User: The target is a CENP-V/GFA domain-containing protein from Alphaproteobacteria. Where does this antibody Fv sit on it?

Target: MPKFSGSCLCGKIKLRGNGNINVSPNCHCADCRRATGAVYATMLFITEDQVEIEGTPSTFHHKSDRGSDMEKCFCSNCGSQVFGRNSSRPGILSLRAGIIDQTELINPTVNVFLSSKVTSTPINNQLPAYDKMPN

Starting Fv: VH: EVQLVESGGGLVQPGGSLRLSCATSGYLPSILRFHWVRQAPGKGLEWVASIRVEDGETNYNQRFKGRFTISLDKSKRTAYLQMNSLRAEDTAVYYCASTGRLNKYYWGQGTLVTVSS VL: DIQMTQSPSSLSASVGDRVTITCRASQSASFFFINFLHWYQQKPGKAPKVLISYVDNLQSGVPSRFSGSGSGTDFTLTISSLQPEDFATYYCQHRNVAPQTFGQGTKVEIK

Co-folded model of the target and the binder:
Amino acid sequence: MPKFSGSCLCGKIKLRGNGNINVSPNCHCADCRRATGAVYATMLFITEDQVEIEGTPSTFHHKSDRGSDMEKCFCSNCGSQVFGRNSSRPGILSLRAGIIDQTELINPTVNVFLSSKVTSTPINNQLPAYDKMPN
Amino acid sequence: EVQLVESGGGLVQPGGSLRLSCATSGYLPSILRFHWVRQAPGKGLEWVASIRVEDGETNYNQRFKGRFTISLDKSKRTAYLQMNSLRAEDTAVYYCASTGRLNKYYWGQGTLVTVSS
Amino acid sequence: DIQMTQSPSSLSASVGDRVTITCRASQSASFFFINFLHWYQQKPGKAPKVLISYVDNLQSGVPSRFSGSGSGTDFTLTISSLQPEDFATYYCQHRNVAPQTFGQGTKVEIK
Repeated sequence: MPKFSGSCLCGKIKLRGNGNINVSPNCHCADCRRATGAVYATMLFITEDQVEIEGTPSTFHHKSDRGSDMEKCFCSNCGSQVFGRNSSRPGILSLRAGIIDQTELINPTVNVFLSSKVTSTPINNQLPAYDKMPN
Repeated sequence: EVQLVESGGGLVQPGGSLRLSCATSGYLPSILRFHWVRQAPGKGLEWVASIRVEDGETNYNQRFKGRFTISLDKSKRTAYLQMNSLRAEDTAVYYCASTGRLNKYYWGQGTLVTVSS
Repeated sequence: DIQMTQSPSSLSASVGDRVTITCRASQSASFFFINFLHWYQQKPGKAPKVLISYVDNLQSGVPSRFSGSGSGTDFTLTISSLQPEDFATYYCQHRNVAPQTFGQGTKVEIK
């Protein structure tokens, strides 16, 4: 199974990973846009037992539209968002794809929250597409 | 490398109690969860319970409702299974297992519990 | 509760044979596209070991003749060319929600 690594911009938070990455959403929701400062977020859905985090991320807690407890984890020194958690997806981390060193492992598999997509954002129409999160 | 060693098994009469221990060597922060899994003689594997190392969150197989309790003492690096109101069908080898980071999984060699008069 | 049903319960095979073991979940073992299905090998008198996690993640030290596939409710473990050390009992397990049930096991015997 593939090994991968990543870090925040300043290097104070590092990760190592071990396992196949089979799920990579492009999330177009407003929370992801505001949290990242990008017009959408590419994530890798990884189970927490596939990764090891070195350093101590800061956490912003908030509620999703569906009422789930959300955590956005970032480096307090440099601001990089590194991963998130969702109480409706226990044990799954949403790694921010941009922190991963092995960029060949970043292959989006689905577009979610297209109802909130920025009009000018192009998308790969060959991917499965959802107006919100699939059940 | 993590190693798990179970102890506390033995012969007990029906209605009795027993506490199993799972002593852990190695780096504890690399472990996410401890599990107890049992196997009756000649039978398959049966998941009993788990405990998350970070916050002590527990999950149980409801089949053992109220009779079995999992716990963790981080300072002793030991997980426990408290078994009460034991029955003959609880006779099994009890394994301690752990879910580690980076897709690593560890199993002890098991401890035999025999429930018989 | 999600029940796991393995097929067959036992089989006899020769060294070099291709062996296929199936595992069916009574409800989806998938959650947000991730399939929480593990495969274990157990030899007599020994603790089980994880062969494959999350359907297709081959554990370190496990030979490449072992592979896993499937999604949702239907999963397969394949041994492409059976070796003498592969005669054992194999279990699937879902790890999505409690209880994290195992299949009943498939015993692979030498013929």

Expert: It covers a hydrophobic patch around Phe45 and Ile92, a helix bearing Asp49, and nearby loops. All structures and outcomes here are computed, not measured. Numbering is sequential along each chain; antibody residues are marked HC (heavy) or LC (light), and unmarked residues are the target's.

User: The first trial is HC Leu102Ile/LC Phe32Asn. The leucine lies against Arg16 through Asn18, Val51 and Glu52; the phenylalanine meets Phe45, Arg89 and Met133. What happens?

Expert: Computed binding goes down. The pose shifts, HC Ile102 keeps only a backbone hydrogen bond to Asp49, and LC Asn32 makes no lasting contact. Lost packing is the likely cause.

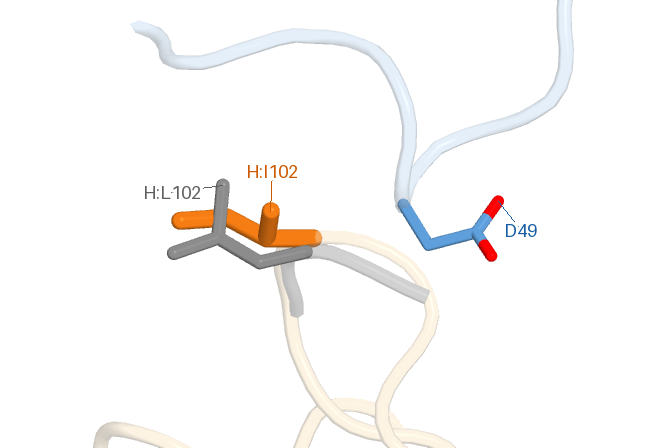
HC Leu102Ile beside Asp49, with the old side chain gray, the new orange and the target blue. The close-ups each come from a single predicted structure, whose polar contacts are dashed; some don't hold up in repeat predictions, and the text doesn't count them.

User: What about HC Asn103Tyr/LC Phe32Gly? Alongside that same phenylalanine, this replaces an asparagine hydrogen-bonded to the Asn18 and Asp49 backbones.

Expert: It ranks far worse. No reliable pose emerges, so contacts cannot explain why.

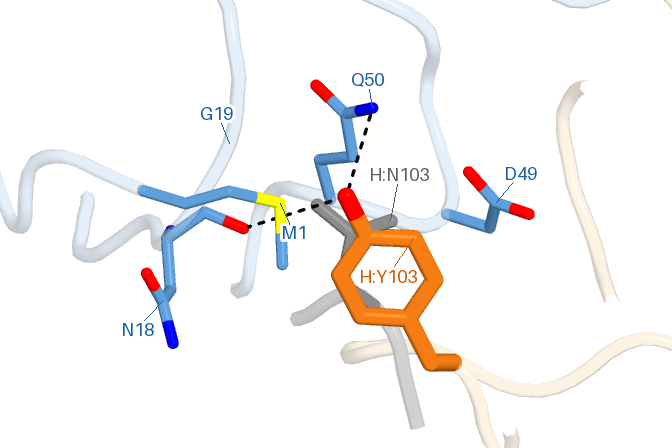
HC Asn103Tyr with Met1, Asn18 and Asp49.

User: And LC Tyr54Trp/Asn57Arg/Leu58Tyr? The tyrosine hydrogen-bonds to Thr47 and Asp49, the asparagine to Asn20, and the leucine grazes Met1.

Expert: Predicted affinity decreases. In a shifted pose, LC Arg57 forms a salt bridge with Asp49, LC Trp54 packs without hydrogen bonds, and LC Tyr58 sits free. The original polar network probably fits better.

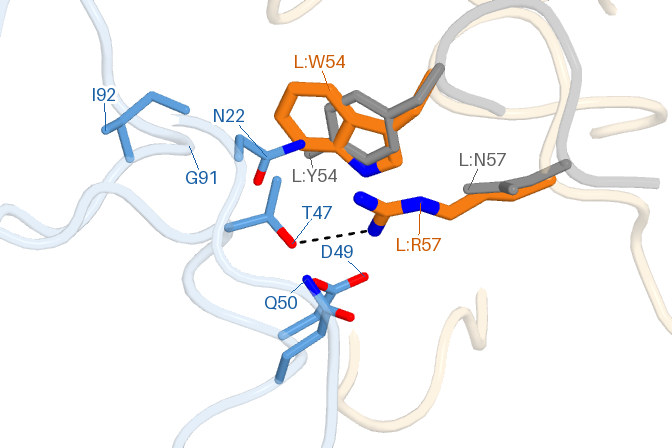
LC Tyr54Trp/Asn57Arg with Thr47, Asp49 and Ile92.

User: LC Phe33Ile/Phe36Arg replaces one ring touching Val23, Tyr130 and Pro134, and another touching Thr47 and Ile92. The result?

Expert: It is a poorer predicted binder. LC Ile33 only brushes Ile92, while LC Arg36 trades Ile92 for a hydrogen bond to the Pro90 backbone. Less hydrophobic surface is probably buried.

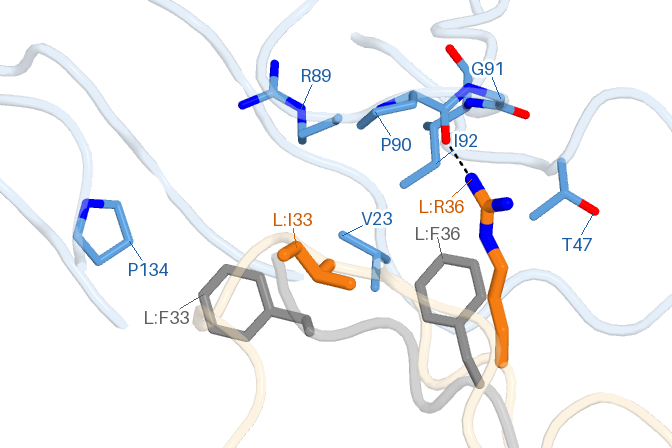
LC Phe33Ile/Phe36Arg with Val23, Pro90 and Ile92.

User: How about HC Leu102Tyr/LC Phe32Ile/LC Ile34Arg? The leucine rests against Val51 and its neighbors, and both LC residues against Phe45.

Expert: Computed binding goes down sharply, leaving no dependable pose. Putting a charge against the hydrophobic patch may contribute, though no mutation is isolated.

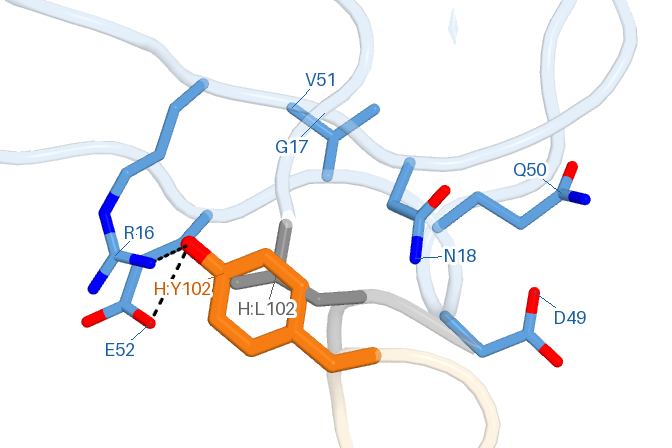
HC Leu102Tyr with Arg16, Val51 and Glu52.

User: Next is LC Phe32His/Phe36Leu/Tyr54Met, whose original rings contact Phe45, Ile92 and Asp49, respectively.

Expert: This is predicted to diminish binding greatly. The pose is uncertain, so blaming the lost aromatic packing is only an inference.

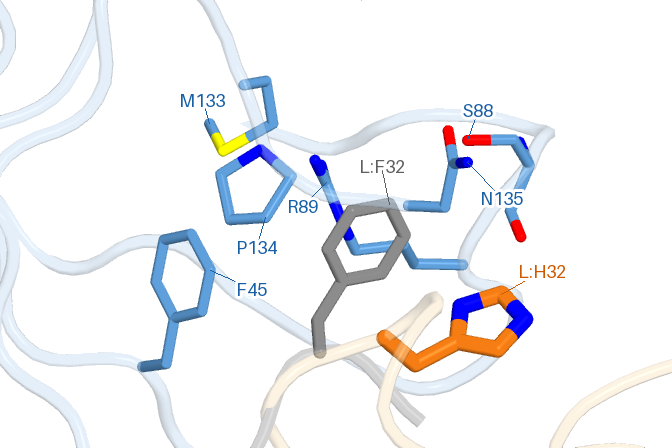
LC Phe32His with Phe45, Arg89 and Met133.

User: And HC Gly100Asn/HC Tyr105Ile/LC Asn57Ser? The glycine grazes Asp49, the tyrosine hydrogen-bonds to it, and the asparagine bonds to Asn20.

Expert: Predicted affinity decreases steeply. HC Asn100 still just grazes Asp49, HC Ile105 loses contact, and LC Ser57 retains only Met1. The missing hydrogen bonds likely matter.

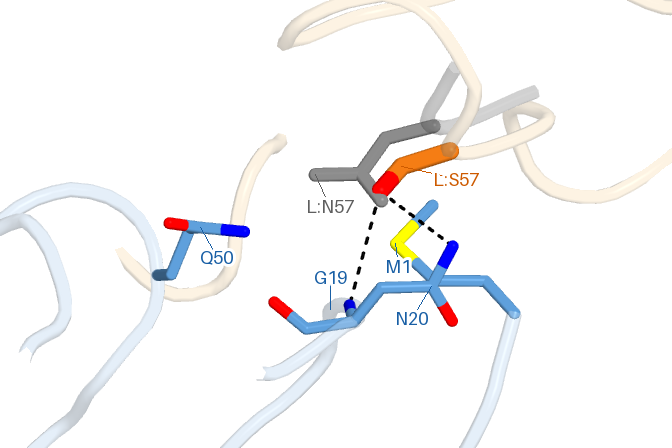
LC Asn57Ser with Met1 and Asn20.

User: What does LC Phe32Ala/Phe33Trp do? The first ring meets Phe45, Arg89 and Met133, the second Val23, Tyr130 and Pro134.

Expert: It is predicted to boost binding and becomes the current lead, replacing the starting design. LC Ala32 keeps Phe45 and Arg89, while LC Trp33 spans Val23, Phe45, Val110, Met133 and Pro134. The broader ring may fill this patch better, with alanine making room.

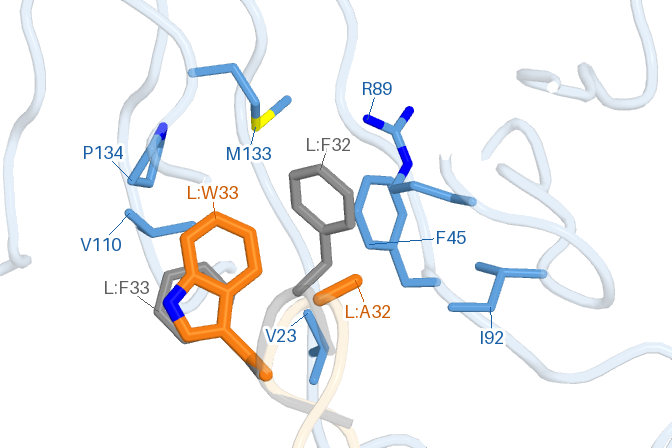
LC Phe32Ala/Phe33Trp with Val23, Phe45 and Val110.

User: From there, HC Ser30Met/LC Phe36Gly/LC Asp56Asn? The serine has no stable partner, the phenylalanine covers Thr47 and Ile92, and the aspartate hydrogen-bonds to Asn20 and Asn22.

Expert: It ranks far worse than the current lead. HC Met30 skims Glu52, LC Asn56 scarcely reaches Asn20, and LC Gly36 loses contact. Removing the ring plausibly leaves a gap.

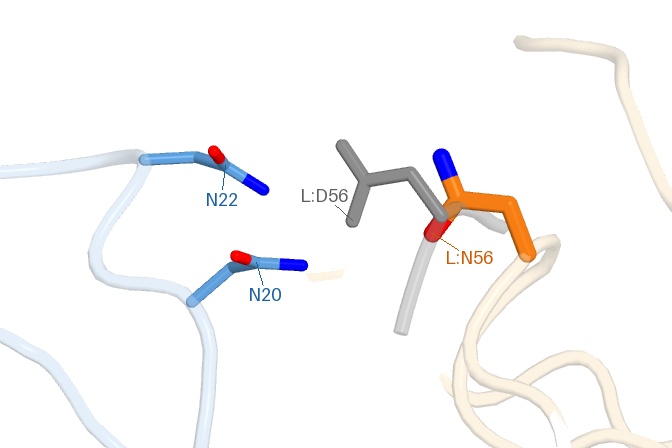
LC Asp56Asn with Asn20 and Asn22.

User: What of HC Leu102Trp/Asn103Asp? Both original residues hydrogen-bond to Asn18 and Asp49.

Expert: The result is a much poorer predicted binder. The pose moves, and although HC Trp102 still packs, HC Asp103 loses the hydrogen bonds and lies near Asp49. Charge repulsion and added bulk may both contribute.

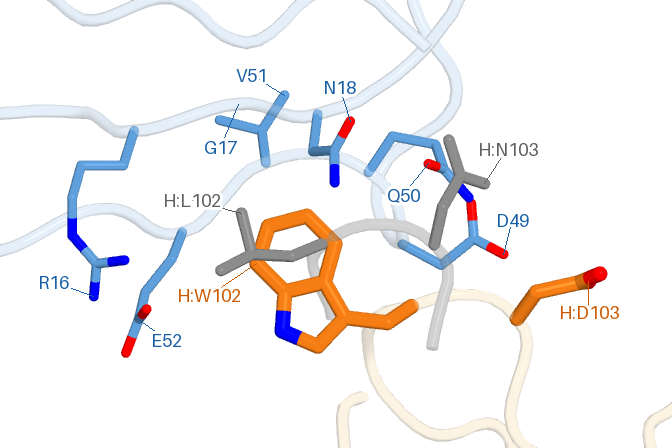
HC Leu102Trp/Asn103Asp with Asn18, Asp49 and Val51.

User: And LC Ile34Val/Asn57Asp? The isoleucine touches Phe45, Thr47 and Ile92; the asparagine bonds to Asn20's backbone and side chain.

Expert: Computed binding goes down substantially. LC Val34 keeps only Ile92. LC Asp57 bonds to Asn20 and Gln50 but loses the backbone bond, perhaps because its side chain lacks a hydrogen-bond donor.

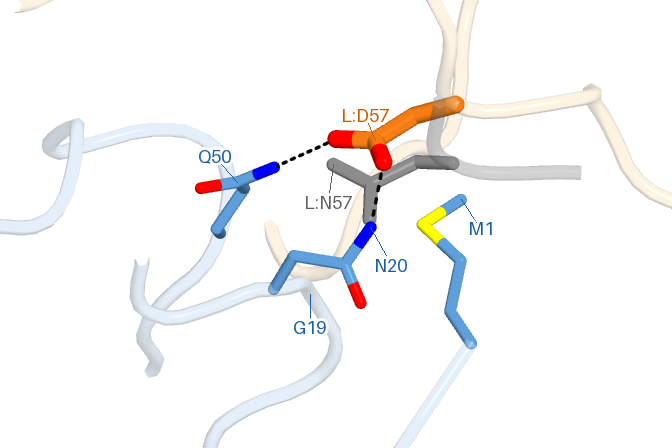
LC Asn57Asp with Asn20 and Gln50.

User: How does HC Glu57Thr/LC Phe31Leu/LC Asp56Asn fare? The glutamate has no stable partner, the phenylalanine touches Arg89, Pro90 and Ile92, and the aspartate bonds to Asn20 and Asn22.

Expert: Predicted affinity increases, making this the current lead. LC Leu31 keeps Arg89 and Ile92, LC Asn56 bonds to Asn20, and HC Thr57 stays unengaged. HC Arg33 and HC Arg52 gain salt bridges to Glu48, which might help, but the contacts offer no clear explanation.

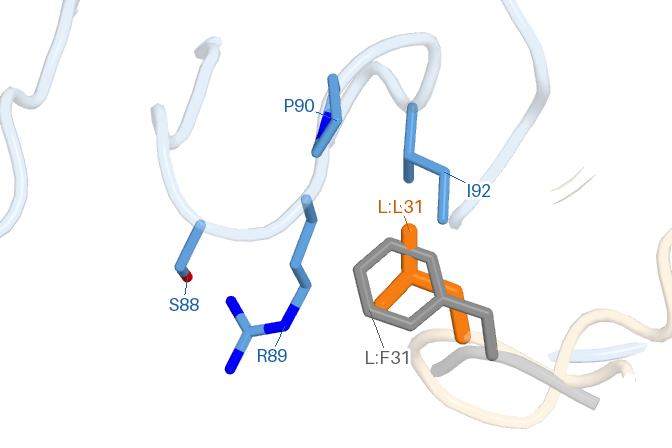
LC Phe31Leu with Arg89 and Ile92.

User: Then HC Arg33Gln/LC Leu31Arg/LC Pro99Thr? The arginine pairs with Glu48, the leucine touches Arg89 and Ile92, and the proline lacks lasting contact.

Expert: It ranks better, and all three mutations join the current lead. LC Arg31 hydrogen-bonds to the Ser88 and Asn135 backbones, while the other two hold no contact. Its reach to these loops may outweigh the lost salt bridge.

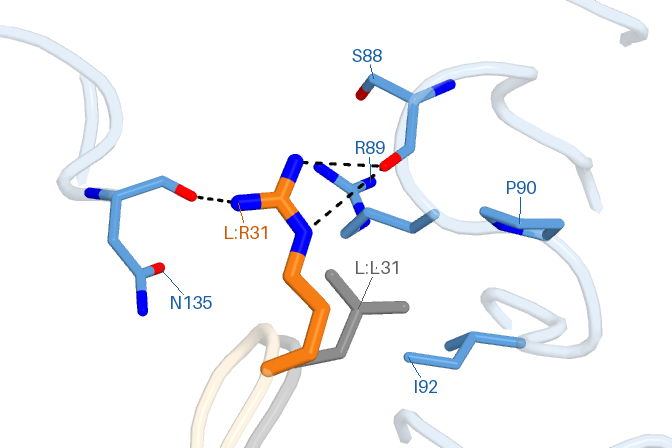
LC Leu31Arg with Ser88 and Asn135.

User: And HC Leu102Lys/LC Arg31Glu/LC Asn57Leu? The leucine lies against Arg16 and Val51, the arginine makes those backbone bonds, and the asparagine holds Asn20.

Expert: This is predicted to diminish binding severely. The antibody shifts: HC Lys102 meets Glu48, LC Leu57 meets Thr47, and LC Glu31 hardly reaches Asn135. Lost packing and hydrogen-bond donors probably combine.

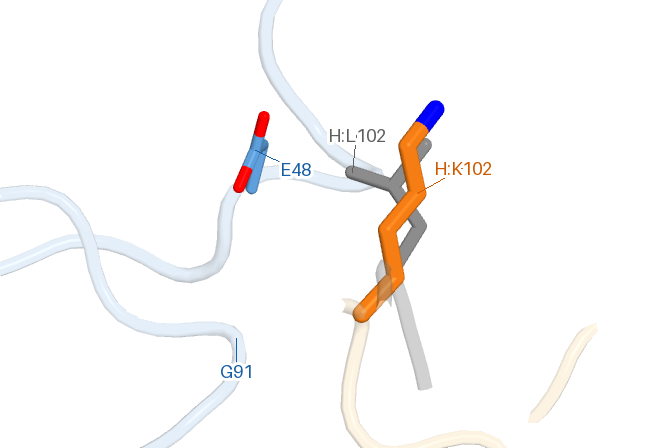
HC Leu102Lys with Glu48 and Gly91.

User: Which design is best overall?

Expert: The current lead, carrying HC Arg33Gln/Glu57Thr and LC Phe31Arg/Phe32Ala/Phe33Trp/Asp56Asn/Pro99Thr. It ranks far better than the start, with a confidently predicted interface.

Its sequence: VH: EVQLVESGGGLVQPGGSLRLSCATSGYLPSILQFHWVRQAPGKGLEWVASIRVEDGTTNYNQRFKGRFTISLDKSKRTAYLQMNSLRAEDTAVYYCASTGRLNKYYWGQGTLVTVSS VL: DIQMTQSPSSLSASVGDRVTITCRASQSASRAWINFLHWYQQKPGKAPKVLISYVNNLQSGVPSRFSGSGSGTDFTLTISSLQPEDFATYYCQHRNVATQTFGQGTKVEIK

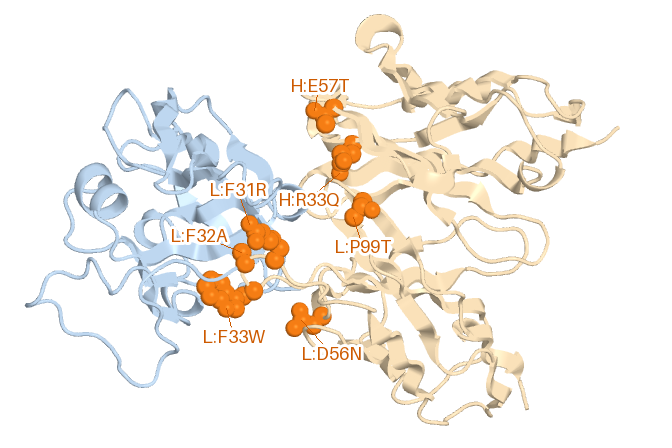
The final complex, with the target pale blue, the binder pale orange and mutated side chains as orange spheres.

User: What does this target want from a binder?

Expert: The predictions favor hydrophobic packing edged by hydrogen bonds, though grouped mutations leave individual contributions uncertain. For packing, they favor a broad aromatic at LC 33 beside a small LC 32, LC Ile34 and LC Phe36 over Thr47 and Ile92, and HC Leu102 against Val51. For hydrogen bonds, they favor LC Tyr54, HC Tyr105 and HC Asn103 around Asp49, LC Asn57 at Asn20, and a long donor such as arginine at LC 31.

They argue against shrinking LC 33, 34 or 36, placing charges at LC 34 or 36, replacing HC Leu102, and putting acidic side chains at HC 103, LC 31 or LC 57.